# Designing a minibinder for a SWIM-type domain-containing protein

The target is a SWIM-type domain-containing protein from Actinomycetes.

Target sequence: MADNEFGYTTWGMDWVRLAEPLRQTRPDPLLPRARSIARNDGVHAVTEGRIVRAQIHRGGQASVTHIELTPLARTAVTALTGIVGVEPTLLTDEMHAAARAADIPVAPELAAIDCSCSARTARCVHVLATFYDLARRVDEDPRLSLDLQGFDHPDHGAAPGDSGGAPETPRWIPLNTLDPAMFFEV

Starting binder: QSAEEYAEIFFSLVRESARRRGVPDEDLERVEISERLKFRMRVRYLRYKRRGDLEEFLRDLRREFQ

A model of the two together, with the target as the first chain:
Amino acid sequence: MADNEFGYTTWGMDWVRLAEPLRQTRPDPLLPRARSIARNDGVHAVTEGRIVRAQIHRGGQASVTHIELTPLARTAVTALTGIVGVEPTLLTDEMHAAARAADIPVAPELAAIDCSCSARTARCVHVLATFYDLARRVDEDPRLSLDLQGFDHPDHGAAPGDSGGAPETPRWIPLNTLDPAMFFEV
Amino acid sequence: QSAEEYAEIFFSLVRESARRRGVPDEDLERVEISERLKFRMRVRYLRYKRRGDLEEFLRDLRREFQ
């Protein structure tokens, strides 16, 4: 049995650190519940570019999280390419160690977090559970960590379709095609 | 105020911002928002509604789009 449920790779551990920052001296009391939600497949996350949107259902009510990651700097992408290749097929812990030794910042940084729940803290149990779900998904395929930080599209100007189909954000919607009566309806 | 009225206010603020940036009046009906902004606004609306803070939602929107 694995001893680390979340962050059993060095790539995934970077995502655990979003929920468990090293500078904290006291554990967040929400962490056991957040881990339980993620362990029990309670987080239904989709990704689009650098954005993660997740639904967490509890007691017949859904909360929606929104997480946006800061893009990797262009210089970091260039340096990383020397370690992982242009289109990496596998990311190993040795590659992570090499990036760290080269002082390449590969850990995720949050640009924005939100949740639709009534909690007064941005770091509600739903956001924390989403961090653990992402950490597990990164453990299973560390390429997700780079994808969420814009490794394939560092300049926002990369042509769609060159890398297997998913367009980079943003898609634009004319306001005159939106129905105000439905815009905020769930 | 209804959810529809809040949406109309948001759309109006987006168009006013475009006008201030030089978009001609005849083009205001074709002003766009990103899917990212649409999703974020829906999440924010729900958060403020569940908190009972929709007046704060409007105040934050007006500040953001000045």

All structures and binding changes here come from a computational model, not from measurement.

## Step 1: alanine in place of Lys38

What does this edit to the starting binder do to affinity?

Prediction: It leaves it about the same. On the binder's second helix, alanine touches the target's Phe183 just as lysine does, and binder Val31 gains contact with Leu175. The long, charged side chain seems dispensable here. The starting binder remains the working design, the best so far.

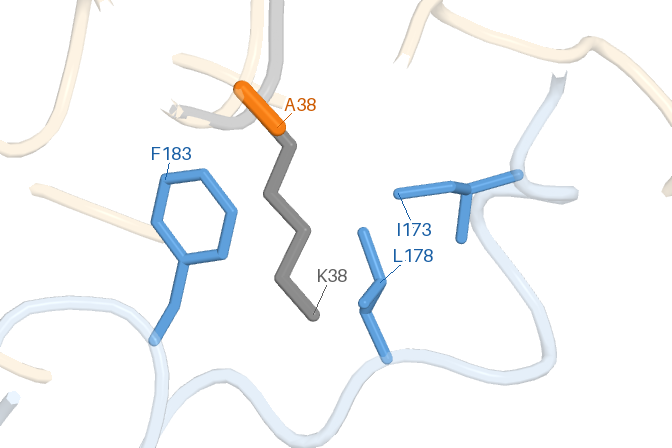
Alanine in place of Lys38 near target Ile173, Leu178 and Phe183, with the old side chain gray, the new one orange and target residues blue. These views use one predicted model apiece and draw its polar contacts as dashes; the description keeps to bonds found in a majority of the models.

## Step 2: threonine in place of Ser17, isoleucine in place of Val43

Does this variant bind more tightly than the working design?

Prediction: Yes, far more tightly. Position 17, on the first helix, has no steady target contact either way. On the second helix, Ile43 keeps valine's contacts with the target's Asp114, Cys115 and Ser116 and also reaches Val64 and His66. Binder Glu35 and Arg40 gain salt bridges to Arg53 and Asp114 respectively, and Met41 meets Phe183.

Isoleucine's extra carbon plausibly fills space against the target's strands, but neither edit is tried alone. Both enter the working design.

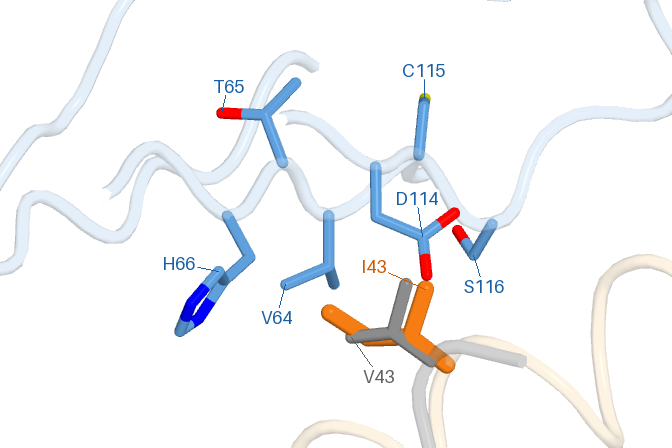
Isoleucine in place of Val43, with target Val64, His66 and Asp114 to Ser116.

## Step 3: valine in place of Glu32

Does this edit help or hurt?

Prediction: Neither. Valine generally suits strands, and this position is on the binder's short strand, but it lies against the same target residues as glutamate: Trp172, Ile173 and Pro174. Glu32 stays.

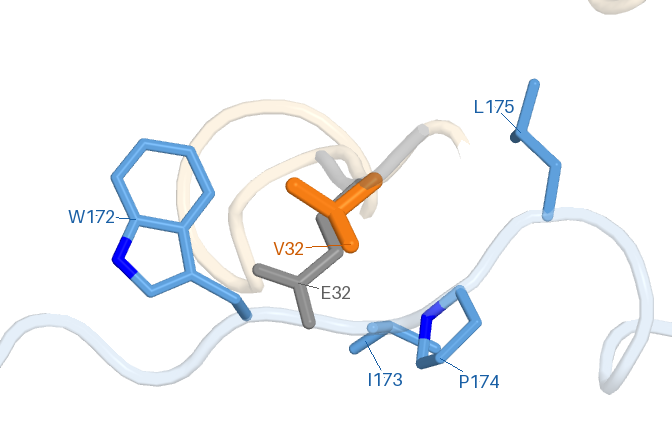
Valine in place of Glu32 beside target Trp172 to Leu175.

## Step 4: tyrosine in place of Glu32

Suppose tyrosine sits here instead. Does the design become a poorer binder?

Prediction: No, about as good as before. The ring meets the same target residues, and binder Val31 picks up Leu175. Acidic, branched and aromatic side chains fare alike, suggesting a tolerant position. The working design is unchanged.

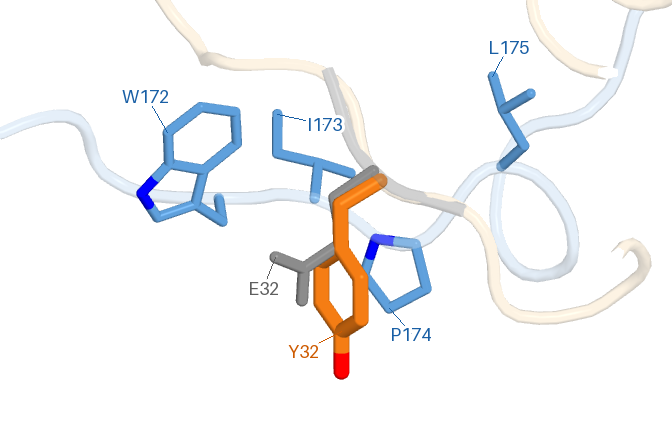
Tyrosine in place of Glu32 beside target Trp172 to Leu175.

## Step 5: tryptophan in place of both Ile33 and Lys38

What do these edits do to affinity?

Prediction: They reduce it greatly. On the binder's strand, Trp33 keeps the backbone hydrogen bond to the target's Ile173 but loses isoleucine's packing against Leu175, Leu178 and Phe183. Trp38 adds Ile173 and Leu175 to lysine's contacts with Leu178 and Phe183, while binder Met41 loses Phe183. Two bulky rings may crowd this hydrophobic patch, though their effects cannot be separated. Neither is kept.

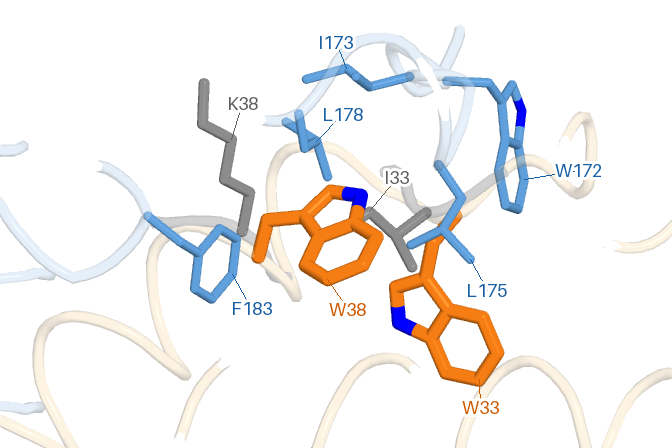
Tryptophans in place of Ile33 and Lys38, with target Ile173, Leu175, Leu178 and Phe183.

## Step 6: leucine in place of Met41, isoleucine in place of Arg47

Does this variant grip the target more tightly than the working design?

Prediction: No, far less tightly. The model cannot place it reliably, so its contacts are unknown. In the working design's second helix, Met41 touches the target's Phe183, while Arg47 forms a salt bridge with Asp114, hydrogen-bonds to the Cys115 backbone and rests on Ser116. Isoleucine cannot supply those polar bonds, a possible cause, but leucine may also contribute. Both edits are dropped.

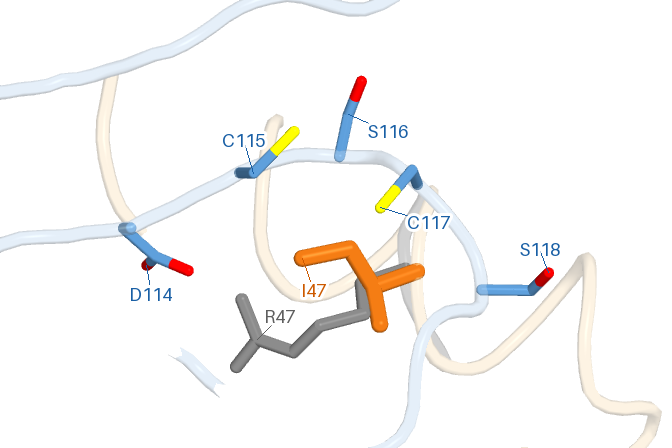
Isoleucine in place of Arg47, overlaid on the earlier pose near target Asp114 to Ser118.

## Step 7: glycine in place of Arg50, lysine in place of Arg51

Does this pair help or hurt?

Prediction: It hurts badly, leaving no dependable bound structure. At the end of the working design's second helix, Arg50 hydrogen-bonds to the target's Ala62 and Ser116, and Arg51 to the backbone of Ser118 and Ala119. Glycine has no side chain, and lysine keeps the charge but offers fewer hydrogen-bond donors. Either might loosen the hold on this loop. Both arginines stay.

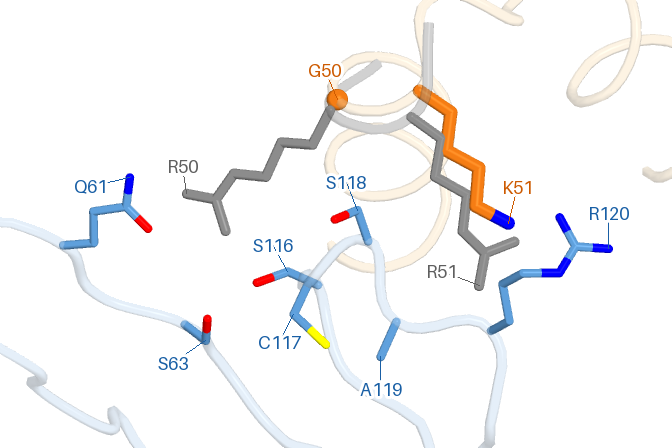
Glycine and lysine in place of Arg50 and Arg51, with target Gln61 and Ser116 to Arg120.

## Step 8: isoleucine in place of Val31

Suppose this edit is present. Does binding suffer?

Prediction: No, it is about as good as before. This binder loop residue keeps its backbone hydrogen bond to the target's Leu175 and now packs against it too. Binder Glu35 also gains packing on Arg171. Added contacts need not bring an advantage, and Val31 stays.

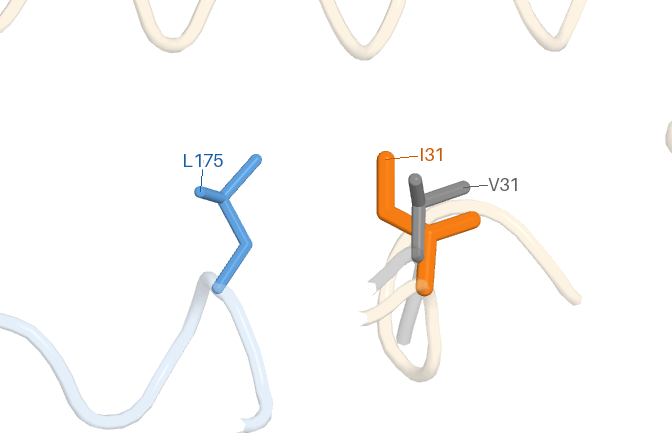
Isoleucine in place of Val31 beside target Leu175.

## Step 9: serine in place of Ile33

What happens to affinity with this edit?

Prediction: It falls sharply, and the binder's position becomes uncertain. Small, polar serine probably cannot replace isoleucine's packing against the target's Leu175, Leu178 and Phe183. Together with step 5, this suggests a site needing a hydrophobic side chain of moderate size. Ile33 stays.

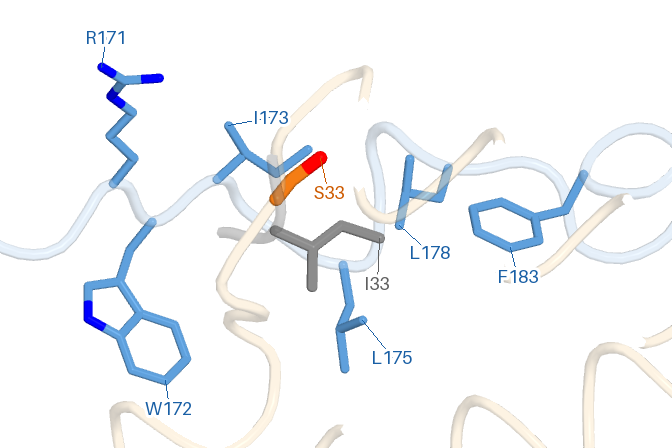
Serine in place of Ile33, with target Ile173, Leu175, Leu178 and Phe183.

## Step 10: isoleucine in place of Arg40

Does this variant bind more tightly than the working design?

Prediction: Yes, more tightly. On the second helix, isoleucine keeps the contact with the target's His66 but gives up the salt bridge to Asp114. Binder Glu35 and Arg42 also lose packing on Ile173 and Phe184 respectively. These losses do not explain the gain, though a less flexible, nonpolar side chain may suit His66. Ile40 joins the working design.

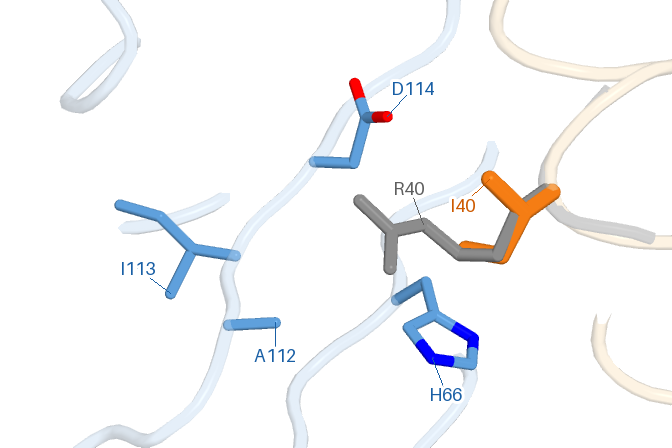
Isoleucine in place of Arg40, with target His66 and Ala112 to Asp114.

## Step 11: tyrosine in place of Arg51

Is this edit a help or a hindrance?

Prediction: A severe hindrance, with no trustworthy placement on the target. Binder Arg51 lies close to the target's like-charged Arg120, so removing its charge might look attractive. But it also packs against Ser118 and Arg120 and hydrogen-bonds to the Ala119 backbone, a fit that a rigid ring probably cannot reproduce. Arg51 stays.

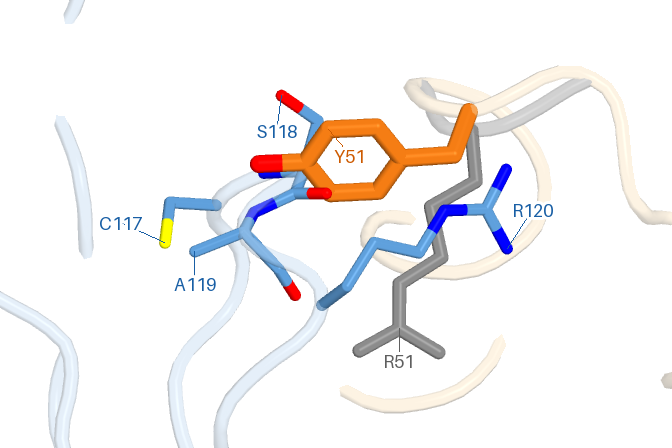
Tyrosine in place of Arg51, overlaid on the earlier pose near target Cys117 to Arg120.

## Step 12: glutamine in place of Ile33, lysine in place of Leu46

Suppose both edits are made. Is the result a poorer binder?

Prediction: Yes, a much poorer one, and its bound arrangement is unresolved. Glutamine puts a polar group where Ile33 meets the target's hydrophobic patch, and lysine puts a charge where the second helix's Leu46 rests on Ser116. The serine result makes position 33 a suspect, without clearing position 46. Neither edit is kept.

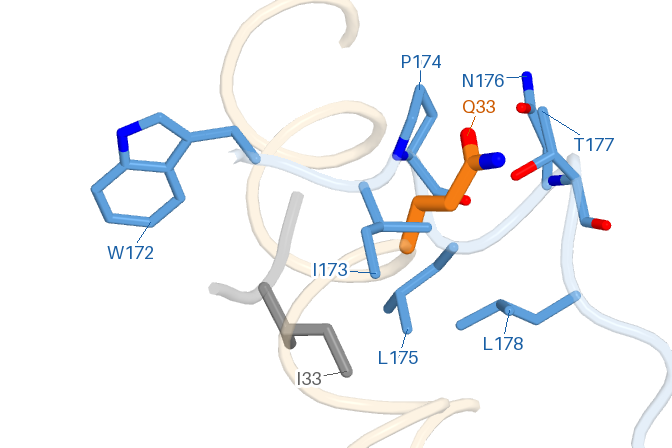
Glutamine in place of Ile33, overlaid on the earlier pose near target Trp172 to Leu178.

## Step 13: glutamate in place of Phe39, serine in place of Arg51

How do these edits affect affinity?

Prediction: They reduce it greatly, and the model finds no convincing complex. Phe39, on the second helix, covers the target's Arg53, Val64 and His66. Glutamate could in principle pair with Arg53 but lacks that broad ring, while serine is probably too short to replace Arg51 at the target's loop. Either could be responsible, and both are discarded.

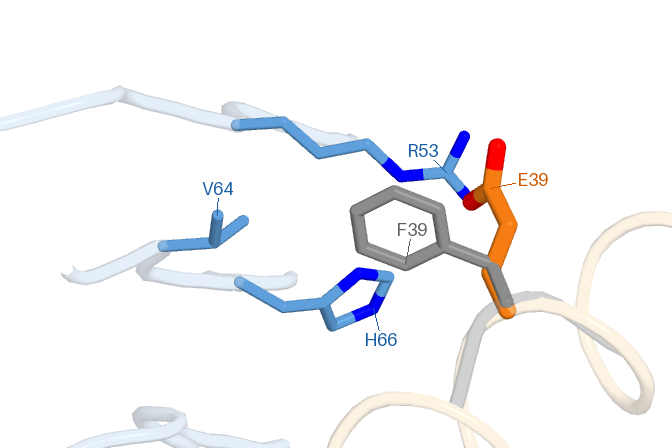
Glutamate in place of Phe39, overlaid on the earlier pose near target Arg53, Val64 and His66.

## Step 14: glutamate in place of Arg50

Does this variant hold the target more tightly than the working design?

Prediction: No, far less tightly. Glutamate touches the target's Cys117 and hydrogen-bonds to the Ser118 backbone, but arginine's bonds to Ala62 and Ser116 vanish. Binder Ile43 also loses Val64, and Arg51 and Asp53 lose their packing and salt bridge, respectively, with Arg120. Backbone oxygens need hydrogen-bond donors, which glutamate and glycine side chains cannot provide, so this likely explains the loss. Arg50 stays.

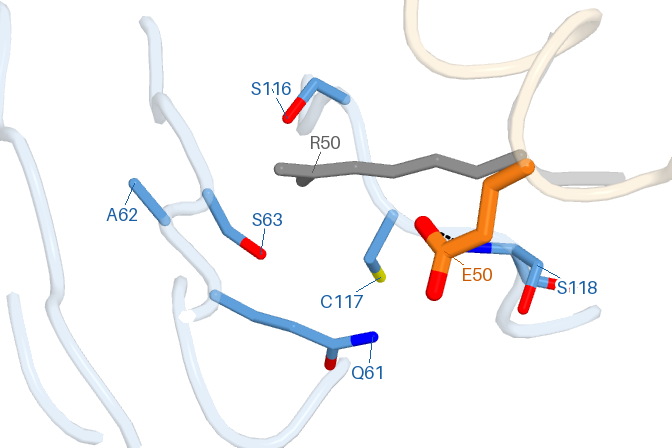
Glutamate in place of Arg50, with target Gln61 to Ser63 and Ser116 to Cys117.

## Step 15: alanine in place of Lys38

Does this edit help or hurt the current working design?

Prediction: It helps. Alanine keeps the contact with the target's Phe183 and gives up Leu178. Binder Arg42 gains packing on Phe183 as Ile33 loses it, and Arg44 forms a salt bridge with Asp114. A smaller side chain may let the helix settle differently. The same edit is neutral in step 1, so its value apparently depends on the edits made since. Ala38 is kept.

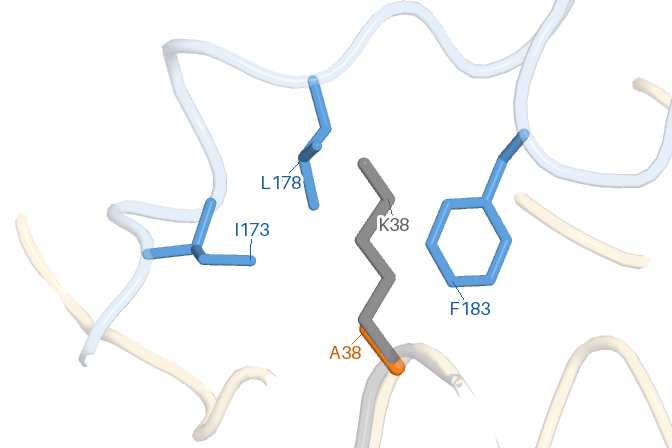
Alanine in place of Lys38, with target Ile173, Leu178 and Phe183.

## The resulting design

The best design carries Thr17, Ala38, Ile40 and Ile43. It is predicted to bind far better than the starting binder, with a confidently modelled interface.

Final binder: QSAEEYAEIFFSLVRETARRRGVPDEDLERVEISERLAFIMRIRYLRYKRRGDLEEFLRDLRREFQ

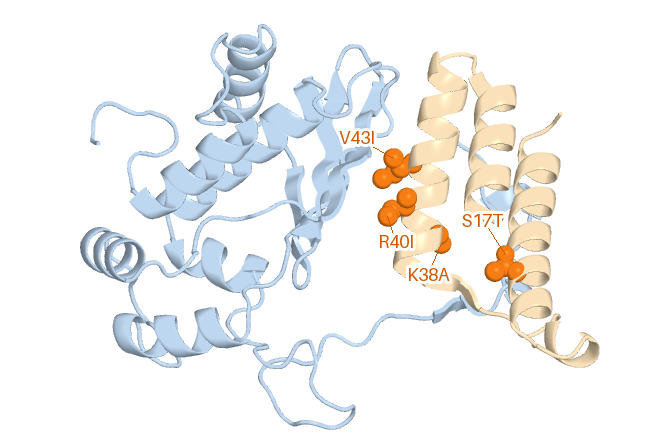
The whole final complex, with the target pale blue, the binder pale orange and side chains that differ from the start as orange spheres.

## What the target wants from a binder

At the target's hydrophobic stretch from Ile173 to Phe184, the predictions favor backbone pairing through binder positions 31 and 33, with a medium-sized hydrophobic side chain such as isoleucine at 33. Binder Phe10, Phe11 and Tyr45 also cover this stretch, though no step tests them. Alanine is favored at 38 once the other retained edits are present, and position 32 is tolerant.

Against the target's Val64 and His66, they favor nonpolar side chains: isoleucine at 40 and, on evidence from paired edits only, Phe39 and Ile43. Along Asp114 to Arg120, they favor long hydrogen-bond donors, most clearly Arg50 and Arg51 and less certainly Arg47.

The changes to avoid, according to the model, are a small polar residue at 33, tryptophans at both 33 and 38, an acid at 50 and a ring such as tyrosine at 51.